# Fitting a helical minibinder to a Heimdallarchaeum CpXC protein

The surface that the binder covered on this CpXC domain-containing protein from Heimdallarchaeum had two characters. Tryptophans and aliphatic side chains from the strands and an adjoining helix formed a hydrophobic patch, and beside it lay a polar edge with charged residues from the N-terminal strand.

Target sequence: MEREVIICPNCSKEFEIRACSSINLNEEPFRLKQIINGKINVYKCPKCKTEVKYKSHILVTKIKEDVTEWYWLVSKKHQEPTYKETLLKTILPNIQSTGLIQQHVVFVDFGKPEEGLKFVLGEQRPQSERDWISLGKVLAGEEAIRCFQKALRLNSKNTEAKKLLHMELDKLKTYS

Starting binder, 70 residues: NNKYATQRILQIFAMAAIKMGKVELVKEIIQLLKDAKPEIIEKLIELVKEYGDKYEEVLQELERILKESQ

The two are predicted to dock like this:
């Protein structure tokens, strides 16, 4: 946890927080529920009691056998087909290890519950069309499209899945 | 790409690598931070000192980067 000073956007009160930018799920497995429920980096202004969110990428790590899984939790405002490639291939260094680290990008609305995270971080398998929709909502591009297509195979009349699939396909046309 | 947003992402990456004991990865990351804000370098120095002697070379390089930024 890092000491940070933030300014309340409502009353301009300056106050100190203990910010979180990384979480090791092997060392702190109880944090998984906090992440899914949107409780990380949410604070109450000591003066006006307004909810204040500290907006930071969060790196969630989990070791599985010999492989370290690195999950970048990023704001949904970056939910574009190309953002994963930009972060992993342009901003971050190429990892030159023998494949001992695998990196993932997921998109969250910080401070709010995000059900799709249980299928990424909690390793639960999606089963219903609602599960596939929830998973697709935290992804982008081809990964999200595959989730919404699976949802429609389970229930071809789901209007939310149709809408989300259409929106994601339109985004790809813009970048292709 | 905001330069300071990129530096913050690299800081988060470096801190996670330090905690995991990935010494060679840390060496690679700090070369990308040579023009970072002094506050970022100071936080990495503090963390590296906490995680022990295996980071001796990293500590020396971070101190060199900090000195050059001033």

Every structure here, and every gain, loss or lack of change, was computed rather than measured.

In the starting model, binder helix 1 laid I9, I12, F13 and A16 across the patch around target L59, W70 and W72. At the edge, binder R8 and K43 formed salt bridges with target E2 and E4, respectively. Each variant was built on the best design so far, called the reference, and compared with it. All substitutions were in the binder.

## E28K/E39I

Predicted affinity increased greatly with E28K/E39I. On helix 2, E28 had only grazed target N94 and Q96, whereas the lysine lay against target I95, plausibly using the hydrocarbon part of its side chain. Position 39, on helix 3, had no stable contact before or after. Both substitutions removed negative charge, which may have suited a partly acidic site, but their contributions could not be separated. This variant became the reference.

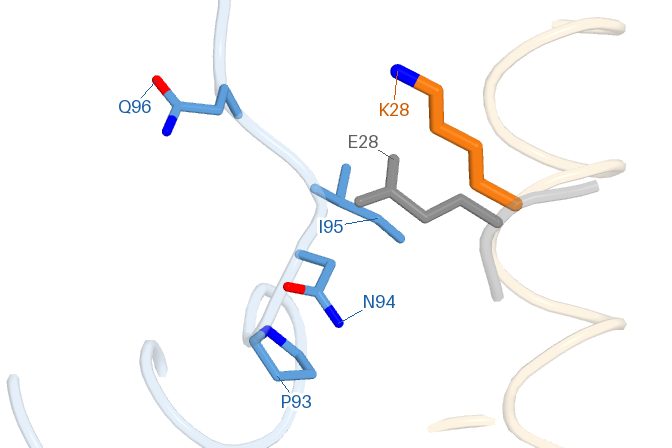
E28K near target P93, N94, I95 and Q96, with the old side chain in gray, the new one in orange and target residues in blue. Each close-up shows one of several predicted models, with close polar atoms joined by dashes; the text counts only contacts that most of the models share.

## R8K/K43N

R8K/K43N was predicted to be harmless but no improvement, so the reference stayed. Binder R8 had paired with target E2 and hydrogen-bonded to target S56; the lysine paired with target E4 instead. Position 43 gave up its own bridge to that glutamate, and the asparagine settled against target E2 and R3, bonding to the R3 backbone. The gains and losses may have cancelled.

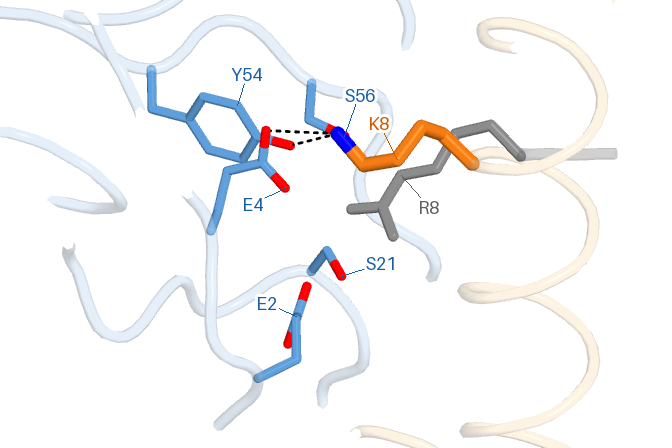
R8K with target E2, E4, Y54 and S56.

## L10E/L32S/Y51F

The calculation strongly disfavored L10E/L32S/Y51F. Binder L32 had rested on target P93, while binder L10 and Y51 made only glancing contacts, and none of the replacements held a steady one. So little lost contact hardly explained the drop. Making both leucines polar may also have weakened the binder's own helical packing.

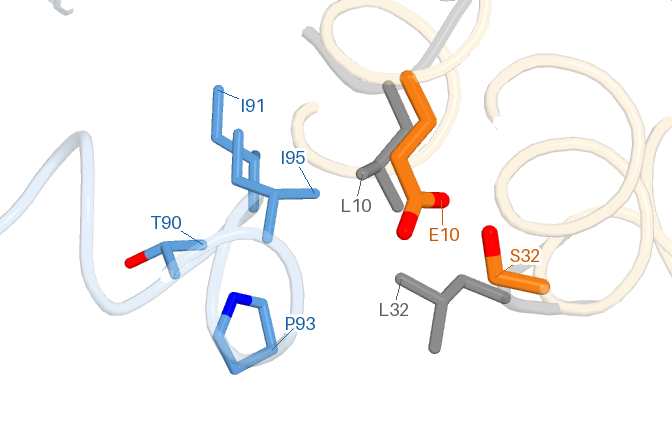
L32S and L10E with target T90, I91, P93 and I95.

## L10S/I12F/A16H

Predicted binding was much weaker with L10S/I12F/A16H, and the binder shifted on the target. The phenylalanine kept target H57 and W72 and reached I58 and L59. The histidine bonded to the backbone of target S21 but lost alanine's contact with target W70, and the serine engaged nothing. Binder R8 also lost its links to target E2 and S56. The larger side chains probably could not fit the central patch without displacing the helix.

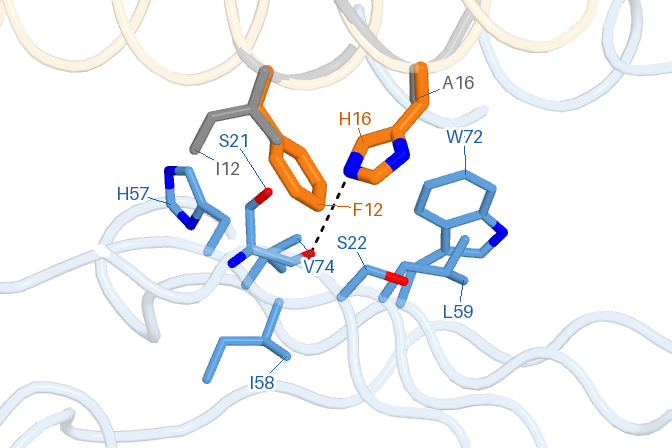
I12F and A16H with target S21, H57, L59 and W72, the old binder overlaid on the new pose.

## K19Q/M20Y

K19Q/M20Y lowered predicted affinity sharply. The tyrosine kept methionine's packing against target N24, T61 and I63 and added hydrogen bonds to the first two. The glutamine, however, lost the bonds that binder K19 had made to target S22, including its backbone. Either that loss or the cost of accommodating a ring may have outweighed the new bonds.

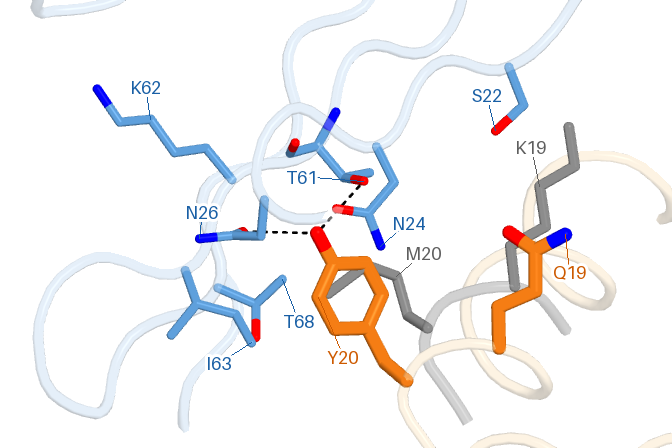
M20Y and K19Q with target S22, N24, T61, I63 and T68.

## R8W/L10W/L32E

R8W/L10W/L32E was predicted to be very harmful. Tryptophan at position 8 leaned on target S56 but could not replace arginine's salt bridge to target E2. The other tryptophan reached target N94 and I95, while the glutamate gave up leucine's packing against target P93. The added aromatic surface apparently did not repay these losses.

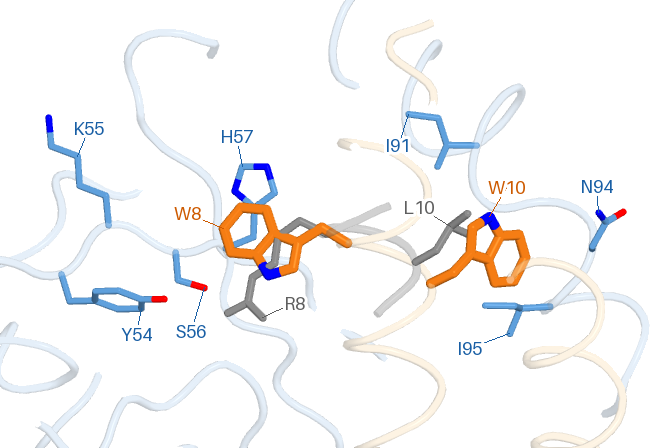
R8W and L10W with target S56, I91, N94 and I95.

## M15F/K19M

M15F/K19M was heavily disfavored by the calculation. In the reference, binder M15 lay against target E2 and binder K19 bonded to target S22. The variant could not be placed reliably, so its contacts were unknown, although a methionine side chain cannot donate lysine's hydrogen bonds.

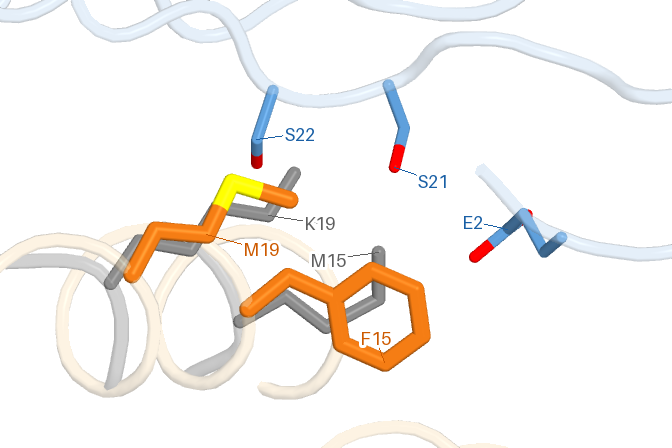
K19M and M15F with target E2, S21 and S22.

## R8K/K22Q/K28E

Predicted affinity fell steeply with R8K/K22Q/K28E. The substitutions removed the arginine that engaged target E2 and S56, a loop lysine bonded to target T68, and the lysine resting on target I95. No trustworthy binding geometry emerged. The result was consistent with a preference for lysine over glutamate at position 28, but did not isolate it.

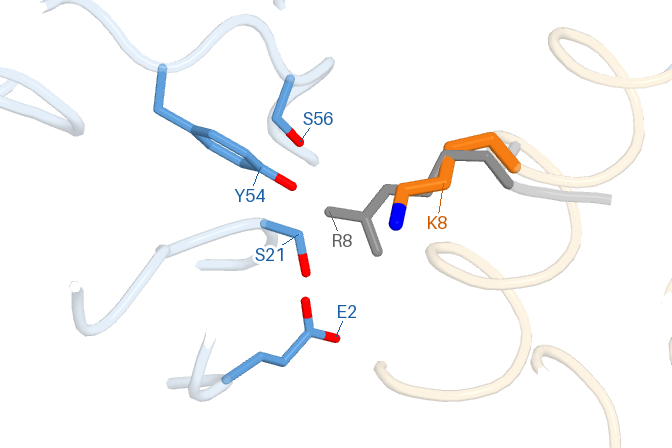
R8K with target E2, S21, Y54 and S56.

## T6K/M20T/K43N

Predicted binding was stronger with T6K/M20T/K43N, which became the new reference. Binder K6 only brushed target T90, where threonine had packed. The smaller T20 kept target T61 and exchanged N24 and I63 for T68. Binder N43 again bonded to the backbone of target R3.

With the lysine gone from position 43, target E4 took a salt bridge from binder R8 and a hydrogen bond from binder Y4. The arginine also kept target E2 and bonded to target Y54. This reorganized polar edge was one plausible source of the gain, though no substitution was tested alone.

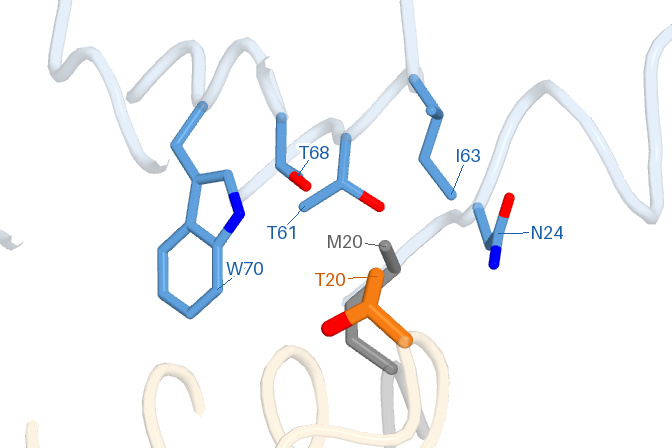
M20T with target N24, T61, I63 and T68.

## R8K/I12L

R8K/I12L decreased predicted affinity. Lysine kept only the bridge to target E4, whereas arginine's broad guanidinium group had also engaged target E2 and Y54. Leucine, which branches differently from isoleucine, gained target S22 but lost target W72. Either loss could have been responsible.

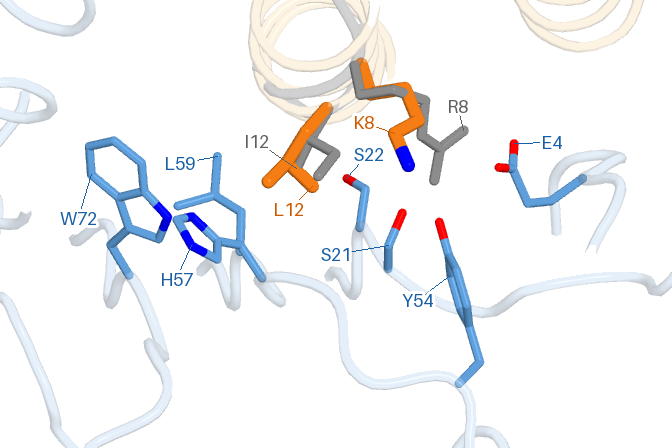
I12L and R8K with target E4, S22, Y54, H57 and W72.

## K6T/I39E/N43E

The calculation disfavored K6T/I39E/N43E. Threonine recovered its packing against target T90, but binder E39 lost isoleucine's contact with target R3. Binder E43 lost the bond to that residue's backbone and brought a negative charge close to target E2, making repulsion a likely contributor.

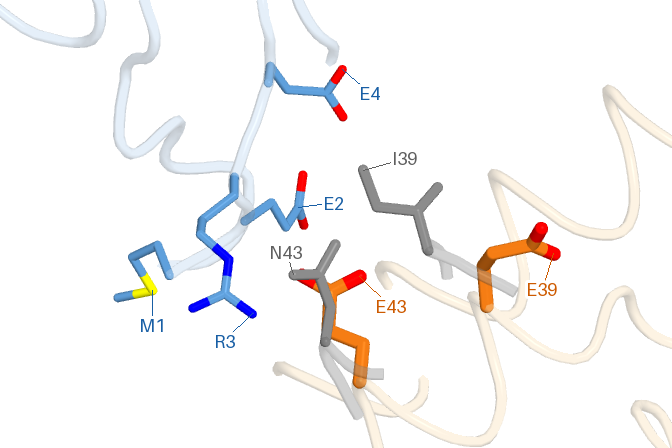
N43E and I39E with target M1, E2, R3 and E4.

## L10Y/L25Y/N43E

With L10Y/L25Y/N43E, predicted binding was far weaker. Binder Y10 kept target I91 and added N94 and I95, while binder Y25 left target W70 for G99 and L100. The glutamate retained the bond to the target R3 backbone this time, but binder R8 lost target E2 and Y54. New peripheral contacts seemed a poor exchange for those at the tryptophan and the acidic edge.

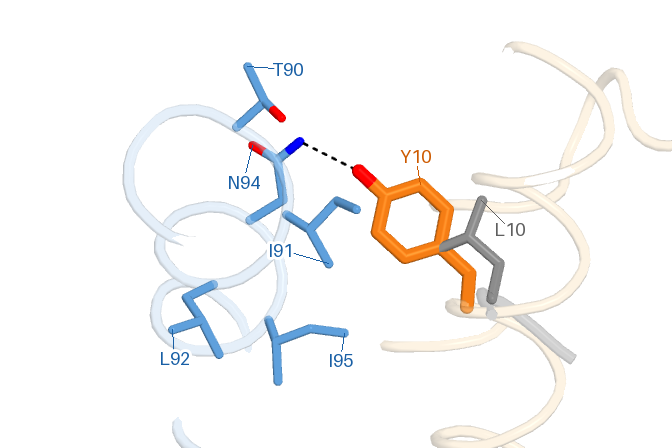
L10Y with target I91, N94 and I95.

## I29M/E46D

I29M/E46D caused a large decrease in predicted affinity, conservative as both substitutions were. Binder I29 had skimmed target I95, and the methionine packed against target I91. Aspartate, a methylene shorter than glutamate, lost the salt bridge to target R18. Binder I9 also moved from target L87 to Y83 and T86, so disturbed hydrophobic packing may have added to the cost.

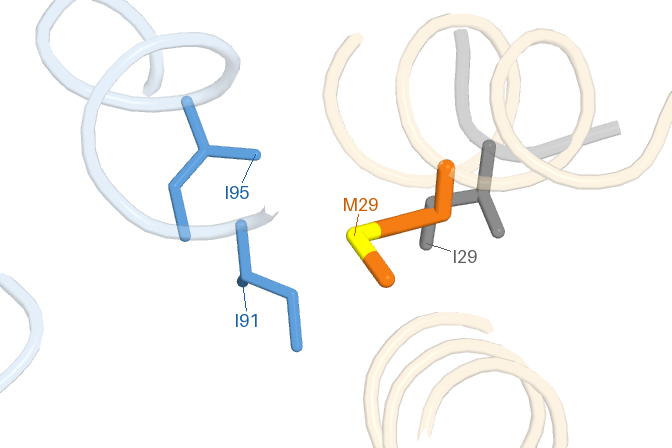
I29M with target I91 and I95.

## Y4H/I12K

Y4H/I12K was predicted to be harmful. Histidine lost tyrosine's hydrogen bond to target E4. The lysine kept much of isoleucine's packing and bonded to target S56 and the H57 backbone, but lost target L59. Binder R8 also let go of target E2 and Y54. Partly burying a charge beside target W72 may have cost more than the new bonds returned.

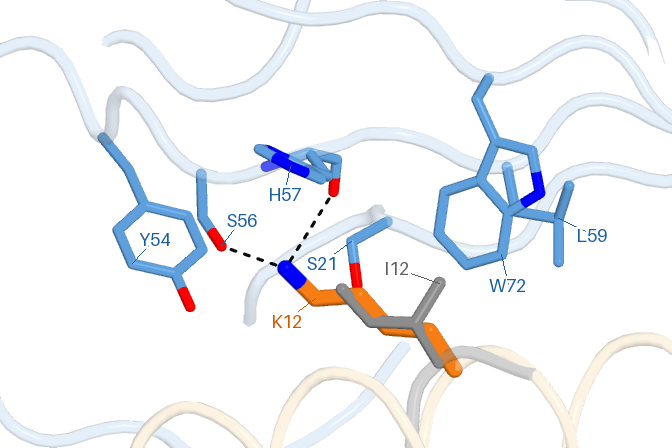
I12K with target S21, S56, H57, L59 and W72.

## A16V/E46F

Predicted affinity dropped greatly with A16V/E46F. Valine kept target L59 and W70 and added packing against S22 and T61, but the hydrogen bond from the binder backbone to target S22 disappeared. Phenylalanine abolished the bridge to target R18 and found no other partner. Crowding under helix 1 and the missing ion pair were both plausible causes.

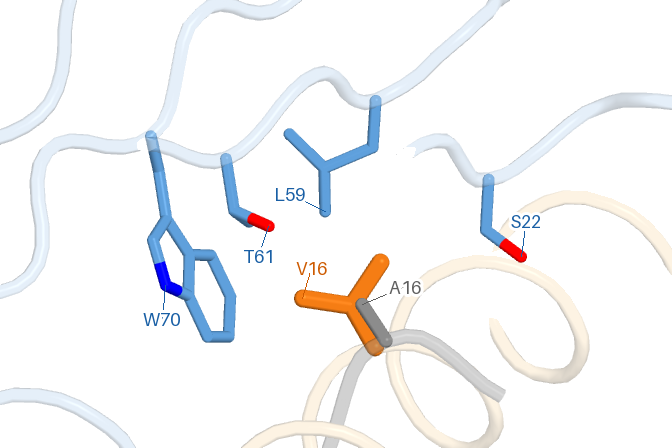
A16V with target S22, L59, T61 and W70.

## I29V/I39K/E42Q

I29V/I39K/E42Q left predicted binding essentially unchanged and was not carried forward. Valine lost a marginal contact with target I95. Target R3 lost both its salt bridge with binder E42 and most of its contact with position 39, and binder Y4 and R8 released target E4. These interactions were perhaps dispensable, or were offset by new hydrogen bonds from binder Q11 and K19 to target E2 and S22.

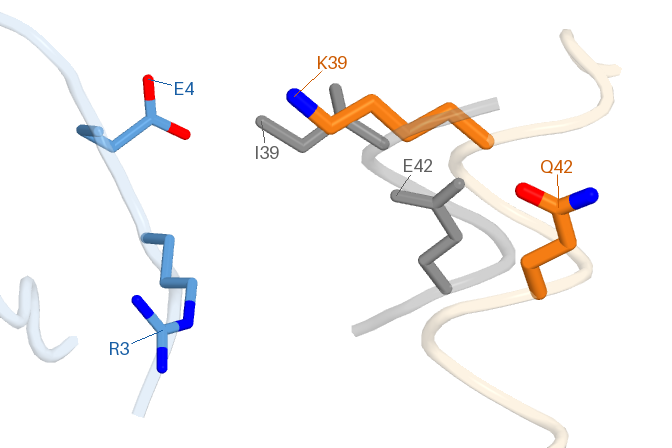
I39K and E42Q with target R3 and E4.

## T20G/L32F

T20G/L32F was disfavored by the calculation. Glycine removed threonine's packing against target T61 and T68, and the backbone of neighboring binder K19 lost its bond to target N24. The phenylalanine lay on target P93, whereas leucine had touched I95. Besides losing contact, glycine may have loosened the end of helix 1.

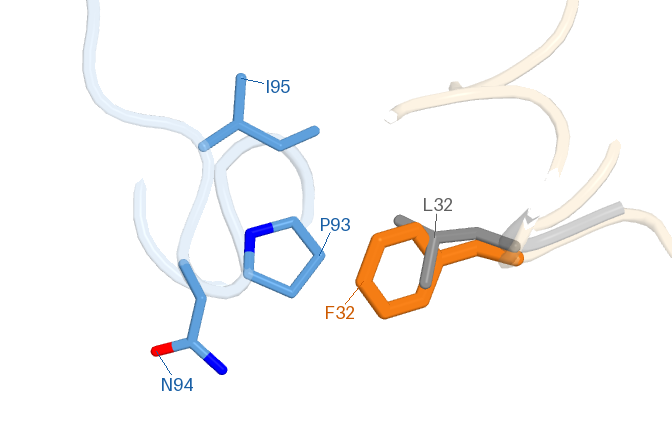
L32F with target P93, N94 and I95.

## L10N/I12F/E46Q

Predicted binding weakened greatly with L10N/I12F/E46Q. In the reference, binder L10 touched target I91, binder I12 sat in the central patch, and binder E46 paired with target R18. The variant's placement was too uncertain to explain the result through contacts, though each of these positions had been altered in other poorly ranked variants.

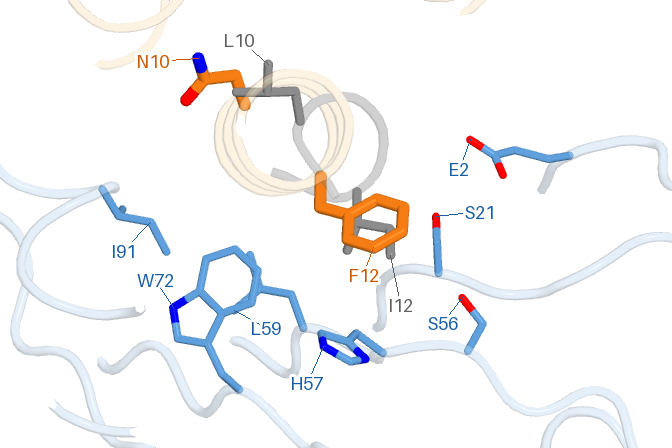
I12F and L10N with target S21, H57, L59, W72 and I91.

## T6K/M20T/E28K/E39I/K43N: the final design

The best design combined E28K/E39I with T6K/M20T/K43N. Its predicted binding was much stronger than that of the start, and its interface was modelled with confidence.

Final sequence: NNKYAKQRILQIFAMAAIKTGKVELVKKIIQLLKDAKPIIIENLIELVKEYGDKYEEVLQELERILKESQ

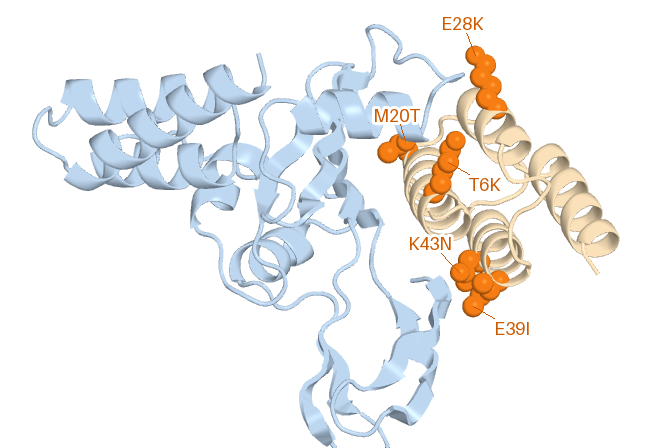
The final complex, with the target in pale blue, the binder in pale orange and side chains that differ from the start as orange spheres.

Because substitutions always came in groups, the preferences at single positions remained inferences. The predictions favored a closely fitted hydrophobic face on helix 1, with binder I9, I12, F13 and A16 covering the patch around target H57, L59, W70 and W72. Binder I9 and F13 were never varied, while isoleucine at 12 and the small alanine at 16 fared best among the residues tried. Around them, the favored design had leucines at 10, 25 and 32, a lysine at 28 lying on target I95, and a compact threonine at 20.

At the polar edge, the calculation favored arginine at 8 for target E2 and E4, lysine at 19 for target S22, a neutral asparagine at 43 for the target R3 backbone, and a glutamate at 46 long enough to reach target R18. Binder positions 39 and 42 tolerated some change. The predictions argued against extra bulk or charge at 12 and 16, polar or aromatic replacements for the flanking leucines, glycine or tyrosine at 20, and an acid at 43 beside target E2.